# Shaping an antibody against a UPF0033 domain

The starting design is an antibody Fv lying mainly across the strands of a UPF0033 domain-containing protein from Candidatus Marsarchaeota, with its light chain also reaching a helix. All structures and binding effects here come from computation, and none has been tested experimentally.

Target: MDFGYQLKLERILDVTGKFCPEPVLRVMQAMESLKKGDLLVVLADDPAAERDLVEWAKRKNYKVVSLEKTGRTIKVVIEKAQ

Starting design: VH: QVQLQESGAELVRPGASVKLSCKASGYISTFYSNNWVKQRPGQGLEWIGNIDLIIGGTNYNQKFKDKATLTVDKSSNTAYIQLSSPTSEDSAVYYCTRQELGLIYWGQGTTLTVSA VL: DIQLTQSPALMSASPGEKVTMTCSASSSVYYIYWYQQKPRSSPKPWIYLDSNLASGVPARFSGSGSGTSYSLTISSMEAEDAATYYCQQLYYTPYTFGGGTKLELK

Predicted complex (target, then binder):
């Protein structure tokens, strides 16, 4: 059965070029349309976005599945874990 | 479920360029990167570099920047590493790895021997 | 570059002993991945995202840590646990590995 396929939706959100607080606000909005277990891939390049996204995800009890940095761009994968 | 199949062992003469391959099968996400790792006999693991298929671009460990060239053929889901001007120092096992959404998959490794 | 220092480089443990090995980063990373490698085999994912066990890894293994200090623990050594363990950071390129901890059965 496509167990993981039916329980997880992958979505990319590109907020590069946006500055605090917009990256977190856009992520909050995107998360409202996702279900428990869904993944959001966030691309950002505001220096503050890394800390802001990680702290926000922790406060919401979401799971940061990966966090990678390439040049100025960060890629954060967040699971809506509750 | 992702499987990585690396090309077979290679024996090459010094200076003869060599290209190793790594074919992916199974679930393939658009949110992935392909990495290469070197291990000499009895030694640790060295990250050579990767190609990030989301952000785009190739990242090299500075140690390997003039030695290795990484490419990907998206149509065949195959990653490549080309080693220029091989020497005995390049004799090693070369692993490909694939990172998808926090999970990491490893190939079986390709042994490269550069003859003296 | 982020340097990862694994300690000890070599250790021995008798069956039943608790084993702890460490991975120290030269600057903060968010997560550490751990791999087990036995001779003539590829490294195997062992612990991902600090504390999550990869499929098939016995429950006696655990991972912990944050910031610059991470550890892998075996609550009760078994003969099959003799291997070399590597840590890796995937926060910032180059995605460096630690030098490894070789765990031998005493």
């Amino acid at each position: 059965m496509d167990f993981g396929y039916q329980l997880k939706l992958e979505r990319i959100l590109d907020v590069t070029g946006k500055f605090c607080p917009e990256p977190v606000l856009r992520v909050m909005q995107a998360m409202e349309s996702l279900k428990k277990g869904d993944l959001l891939v966030v691309l950002a390049d505001d220096p503050a976005a890394e800390r802001d996204l990680v702290e926000w995800a922790k406060r919401k009890n979401y799971k940061v599945v990966s966090l990678e940095k390439t040049g100025r761009t960060i890629k954060v994968v967040i699971e809506k874990a509750q | 479920q992702v499987q990585l199949q690396e090309s077979g062992a290679e024996l090459v003469r010094p200076g003869a360029s060599v290209k190793l391959s790594c074919k992916a099968s199974g679930y393939i996400s658009t949110f992935y990167s392909n990495n290469w790792v070197k291990q000499r006999p009895g030694q640790g693991l060295e990250w050579i570099g990767n190609i990030d298929l989301i952000i785009g671009g190739t990242n090299y460990n500075q140690k390997f920047k003039d030695k290795a060239t990484l490419t990907v053929d998206k149509s065949s889901n195959t990653a490549y590493i080309q080693l220029s001007s091989p020497t005995s120092e390049d004799s090693a096992v070369y692993y490909c790895t694939r990172q998808e959404l926090g999970l990491i998959y490893w190939g079986q490794g390709t042994t490269l021997t550069v003859s003296a | 570059d982020i340097q990862l220092t694994q300690s000890p480089a070599l250790m021995s443990a008798s069956p039943g002993e608790k084993v702890t090995m460490t991975c120290s980063a030269s600057s903060s990373v968010y997560y550490i991945y751990w791999y087990q490698q036995k001779p003539r085999s590829s490294p195997k994912p062992w612990i991902y995202l600090d504390s999550n066990l990869a499929s098939g890894v016995p429950a006696r293994f655990s991972g912990s840590g944050s910031g610059t200090s991470y550890s892998l623990t075996i609550s009760s050594m078994e003969a099959e646990d003799a291997a070399t363990y590597y840590c890796q950071q995937l926060y910032y390129t180059p995605y460096t590995f630690g030098g490894g901890t070789k765990l031998e059965l005493k």

Numbering is sequential along each chain. Binder residues are marked HC (heavy chain) or LC (light chain); unmarked residues are the target's. The heavy chain covers Glu10, Leu43 and Lys75, the light chain covers Glu50 and Val64, and both meet Glu68. Each candidate is built on and compared with the baseline, the best design so far.

## The first and third loops

The first candidate carries HC F31M/G102W and LC Y92D. HC Phe31 packs against Glu10, Ile12 and Val41, HC Gly102 grazes Val65 and Ser66, and LC Tyr92 leans on Lys69. Introducing these edits lowers predicted affinity. No reliable pose emerges, though tryptophan may be too bulky for the glycine's place.

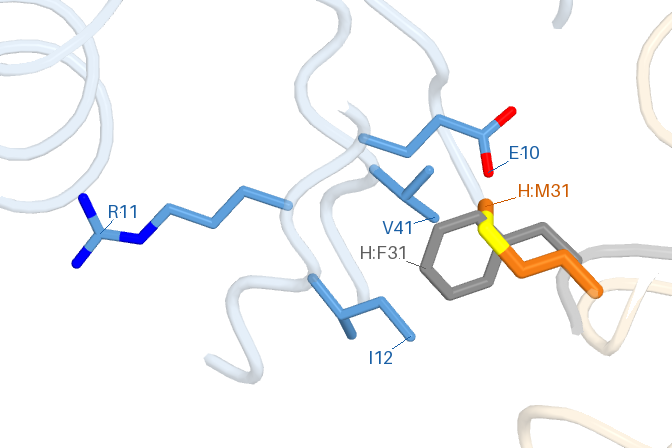
HC F31M near Glu10, Ile12 and Val41, with the old side chain gray, the new one orange and target residues blue. In every panel, a dashed line is a polar contact in that particular model; the text follows the consensus of the predictions, so the two can differ.

HC G102S is paired with LC Y31F, which edits a tyrosine that packs on Val64 and hydrogen-bonds to its backbone. The predicted result is impaired binding. Phenylalanine cannot make that bond, but the pose is too uncertain to assign a cause.

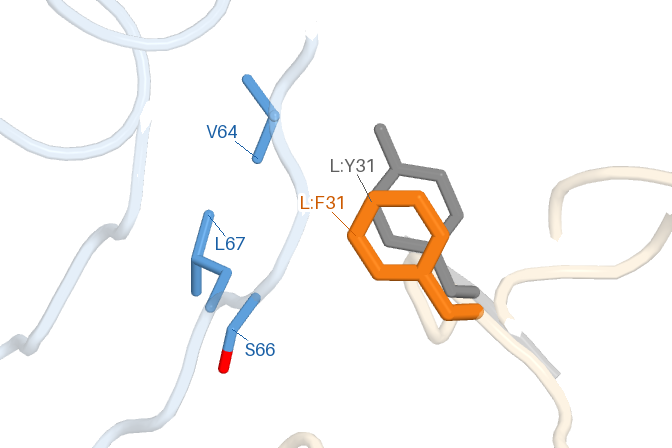
LC Y31F beside Val64, Ser66 and Leu67.

Next comes LC Y30F/L90I. LC Tyr30 hydrogen-bonds to Glu50 and packs against it, Val54 and Leu67; LC Leu90 skims Leu67 and Glu68. Predicted affinity is reduced. The placement is unresolved, so the missing hydroxyl is only a suspect.

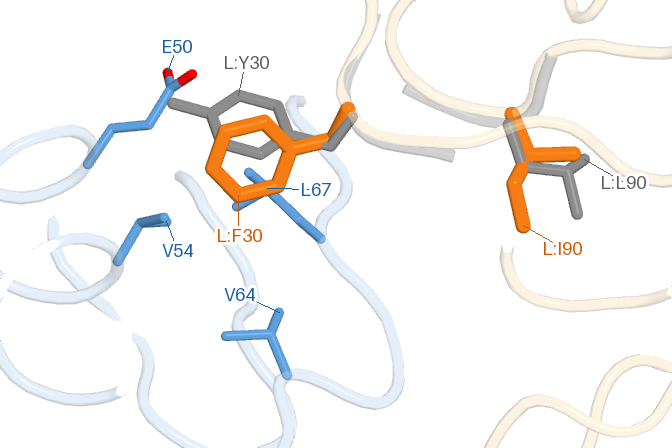
LC Y30F/L90I overlaid on the earlier pose, with Glu50, Val54 and Leu67.

HC F31R/G102S replaces the ring over Ile12 and Val41 and the glycine near Val65. These edits decrease modeled affinity, again without a trustworthy pose. A charged arginine may suit that hydrophobic patch poorly.

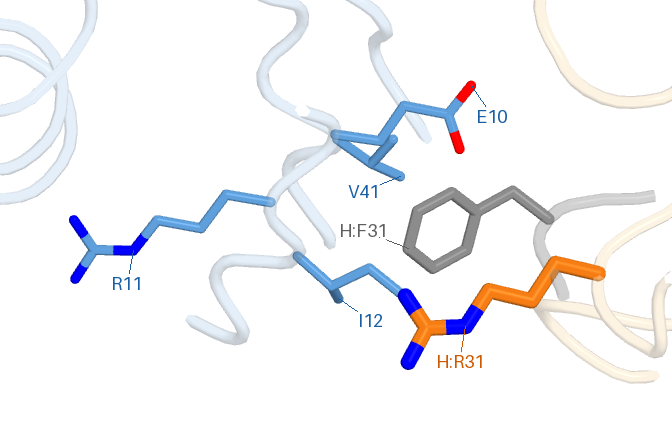
HC F31R near Glu10, Ile12 and Val41.

LC L90F/Y92I changes the leucine skimming Glu68 and the tyrosine against Lys69. Binding is predicted to strengthen, and this becomes the baseline. LC Phe90 packs on Glu68 and LC Ile92 keeps the Lys69 contact, while LC Tyr30 gains Val64 but loses its Glu50 bond. Fuller packing along the strand plausibly helps.

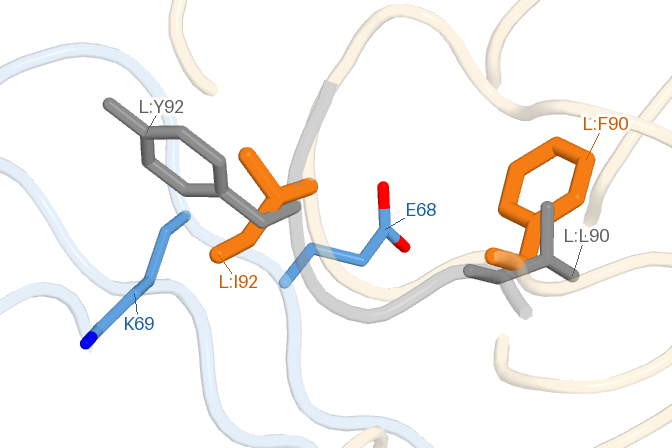
LC L90F/Y92I with Glu68 and Lys69.

## Around Glu10 and Val64

HC L101H comes with LC N52S. HC Leu101 rests on Glu10 and Val77, while LC Asn52 has no steady contact. Predicted affinity improves, and both edits are kept. HC His101 hydrogen-bonds to Glu10 and packs on it and Leu39; LC Ser52 brushes Lys63. Histidine probably suits this mixed surface by combining a ring with polar atoms.

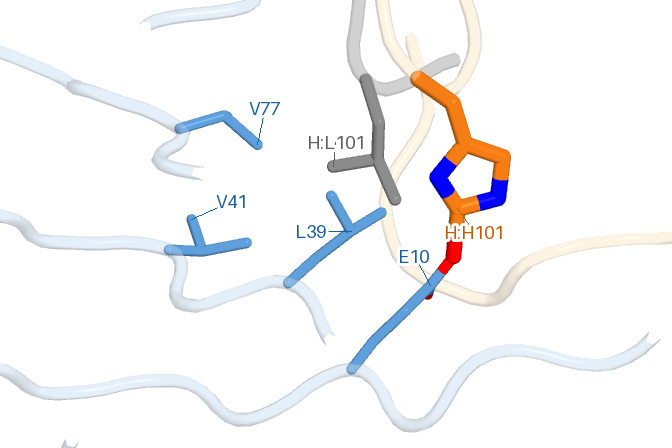
HC L101H among Glu10, Leu39, Val41 and Val77.

LC Y31A/Y95S edits the tyrosines that hydrogen-bond to and pack on Val64 and Glu68, respectively. Introducing it sharply lowers predicted affinity. No dependable pose remains, perhaps because such small side chains leave gaps.

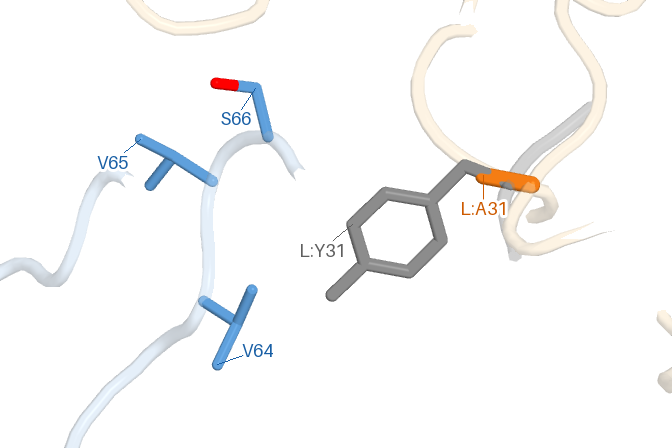
LC Y31A overlaid on the earlier pose, with Val64, Val65 and Ser66.

The binder is next changed by HC S29L/F31M/G102S. HC Ser29 hydrogen-bonds to Glu10, HC Phe31 covers Glu10 and Ile12, and HC Gly102 grazes Val65. A large impairment is predicted. HC Leu29 finds no steady partner, HC Met31 only brushes Ile12, and LC Tyr95 loses its Glu68 bond. These losses apparently outweigh additions such as HC Ser102 packing on Val65.

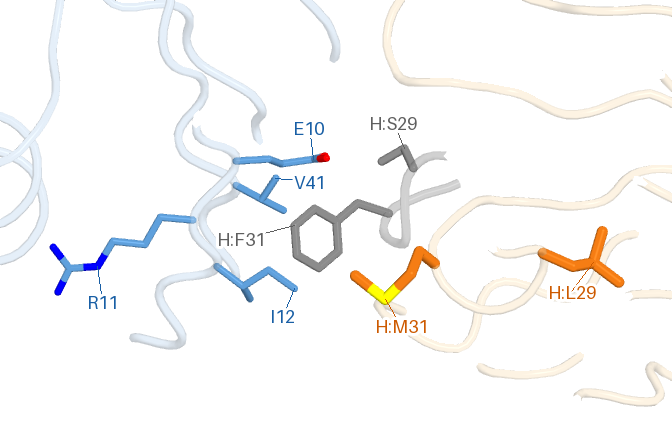
HC S29L/F31M near Glu10, Ile12 and Val41.

HC S29R and LC Y30W replace the serine bonded to Glu10 and the tyrosine over Val54, Val64 and Leu67. Modeled affinity falls. HC Arg29 forms a salt bridge with Glu10 and bonds to the Lys8 backbone, and LC Trp30 keeps the tyrosine's partners. LC Tyr31 loses its Val64 packing, but the contacts do not clearly explain the decline.

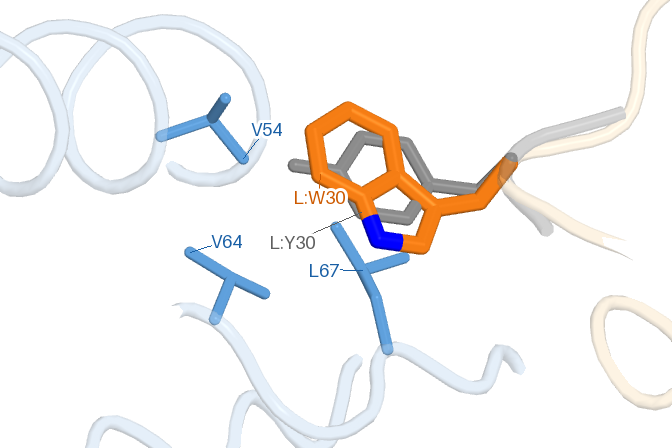
LC Y30W against Val54, Val64 and Leu67.

HC I54V is combined with LC Y31F. HC Ile54 touches Val41, Leu43 and Lys75, and LC Tyr31 still bonds to the Val64 backbone. The pair raises predicted affinity and enters the baseline. HC Val54 gives up Val41, LC Phe31 packs on Val64 and Ser66, and LC Tyr30 leaves Val64 and regains its Glu50 bond, which may explain the gain. LC Y31F lost in different company earlier, so its value may depend on context.

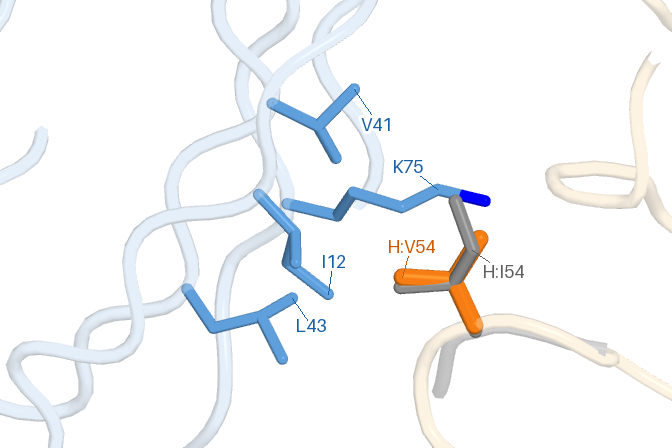
HC I54V with Ile12, Val41, Leu43 and Lys75.

## The second loops and Glu68

LC S52W alone replaces the serine brushing Lys63. The predicted consequence is much weaker binding. LC Trp52 packs on Phe3 and Lys63, and HC Leu103 also meets Phe3. Added contact does not explain a loss; possibly the large ring is costly to accommodate at this edge.

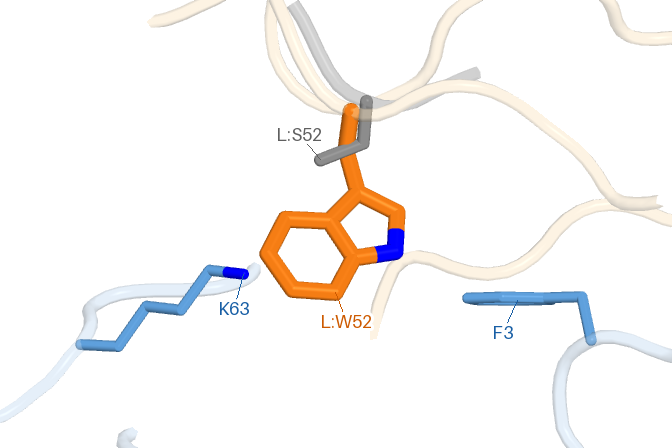
LC S52W beside Phe3 and Lys63.

The next candidate has HC D52N and LC F31T. HC Asp52 forms a salt bridge with Lys75 but sits near the like-charged Glu68; LC Phe31 covers Val64 and Ser66. Predicted affinity is reduced. The binder adopts a different pose, with HC Asn52 at Phe19 and Asp46 and LC Thr31 on Leu25. The salt bridge, the ring or both may hold the original orientation.

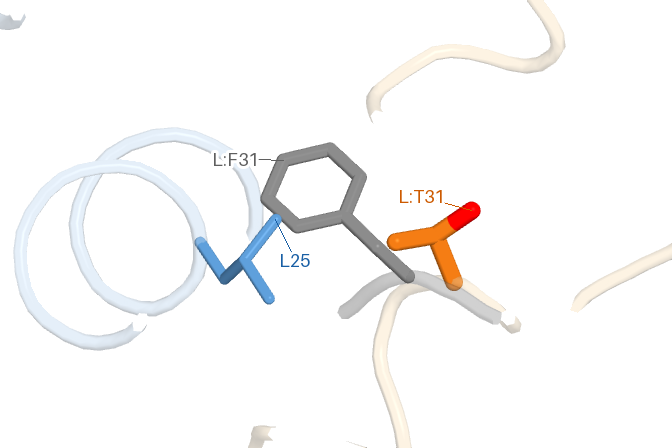
LC F31T near Leu25, with the old binder overlaid on the new pose.

HC Q99K edits a glutamine that now only skims Ser66 and Glu68. Introducing it increases predicted affinity, and it is carried forward. HC Lys99 hydrogen-bonds to Ser66 and forms a salt bridge with Glu68. As the sole edit, it earns the credit, and its charge may also ease the repulsion between HC Asp52 and Glu68.

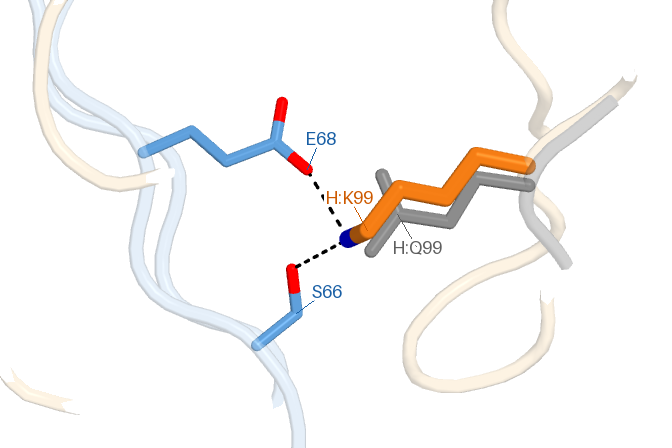
HC Q99K with Ser66 and Glu68.

HC G57T/G102S comes with LC Y95F. HC Gly57 has no steady contact, HC Gly102 grazes Val65 and Ser66, and LC Tyr95 hydrogen-bonds to Glu68. Binding is predicted to improve, making this the baseline. HC Thr57 brushes Thr70, HC Ser102 packs on Val65, and LC Phe95 packs on Glu68. HC Phe31 and HC Asn59 gain Val41 and Thr70, respectively, and LC Thr93 forms a backbone hydrogen bond with Lys69. With HC Lys99 serving Glu68, the tyrosine hydroxyl may be dispensable.

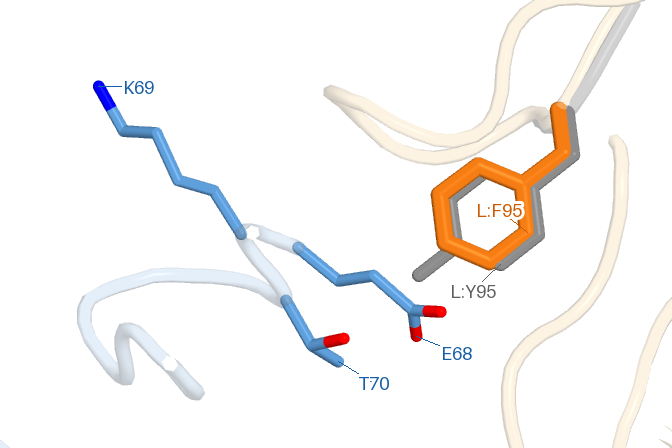
LC Y95F beside Glu68, Lys69 and Thr70.

## The helix and neighboring strands

HC H101R is paired with LC Y30W. HC His101 bonds to Glu10 and packs on it, Leu39 and Val77; LC Tyr30 bonds to Glu50 and covers Val54 and Leu67. Modeled affinity declines. HC Arg101 makes a salt bridge with Glu10 but leaves Val77, LC Trp30 trades Glu50 for Val64, and LC Leu49 loses Val65. Both LC Trp30 candidates lose, although neither isolates that edit.

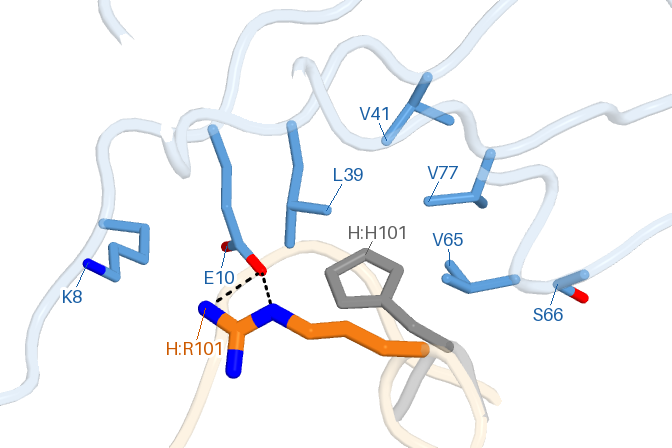
HC H101R with Glu10, Leu39, Val41 and Val77.

HC D52G and LC Y30Q/F31W replace the partners of Lys75, Glu50 and Val64, respectively. Introducing them greatly decreases predicted affinity. HC Gly52 has no steady contact and LC Gln30 merely brushes Leu67. LC Trp31 adds Leu67 to its packing, apparently too little to offset the lost salt bridge and helix contacts.

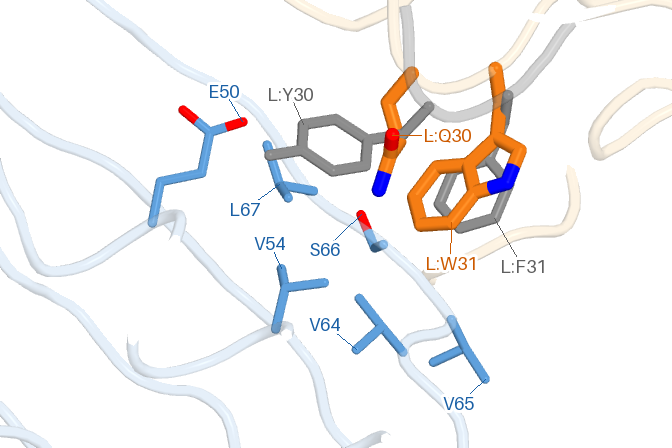
LC Y30Q/F31W near Glu50, Val54, Val64 and Leu67.

HC V54Y/K99F is combined with LC Y91F. HC Val54 packs on Leu43 and Lys75, and HC Lys99 engages Ser66 and Glu68. LC Tyr91 bonds to Glu50, packs on it, Leu67 and Lys69, and pairs with the Lys69 backbone. Severe impairment is predicted, with no credible pose. Depriving both glutamates of polar partners is a plausible cause, as is crowding by HC Tyr54.

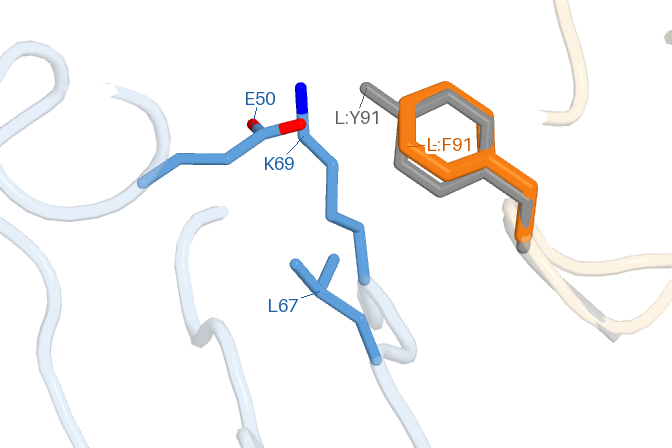
LC Y91F overlaid on the earlier pose, with Glu50, Leu67 and Lys69.

## The whole interface

The best design carries HC I54V/G57T/Q99K/L101H/G102S and LC Y31F/N52S/L90F/Y92I/Y95F. Its interface is modeled confidently, and it is predicted to bind far better than the start.

Final design: VH: QVQLQESGAELVRPGASVKLSCKASGYISTFYSNNWVKQRPGQGLEWIGNIDLVIGTTNYNQKFKDKATLTVDKSSNTAYIQLSSPTSEDSAVYYCTRKEHSLIYWGQGTTLTVSA VL: DIQLTQSPALMSASPGEKVTMTCSASSSVYFIYWYQQKPRSSPKPWIYLDSSLASGVPARFSGSGSGTSYSLTISSMEAEDAATYYCQQFYITPFTFGGGTKLELK

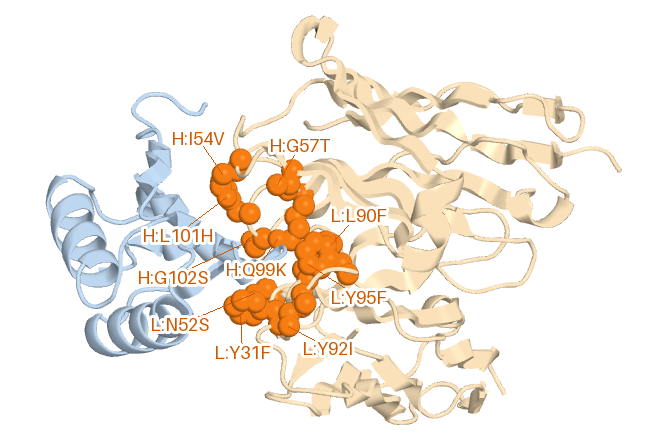
The final complex, with the target pale blue, the binder pale orange and changed side chains as orange spheres.

The predictions favor polar partners for the target's charges: HC Lys99 for Glu68, HC Asp52 for Lys75, HC Ser29 and HC His101 for Glu10, and LC Tyr30 and LC Tyr91 for Glu50. Around these, they favor phenylalanine at HC 31 over Ile12 and Val41, at LC 31 over Val64, and at LC 90 and LC 95 beside Glu68. Modest side chains fit HC 54 against Leu43 and HC 102 against Val65, while LC 91 to 93 hold Lys69 through packing and backbone bonds.

They argue against tryptophan at LC 52 and, less directly, against tryptophan at LC 30, small residues at LC 31, replacing HC Phe31, or stripping the charge from HC 52 or HC 99. Most edits were made in groups, so the firmest single preferences are lysine at HC 99 and avoiding tryptophan at LC 52.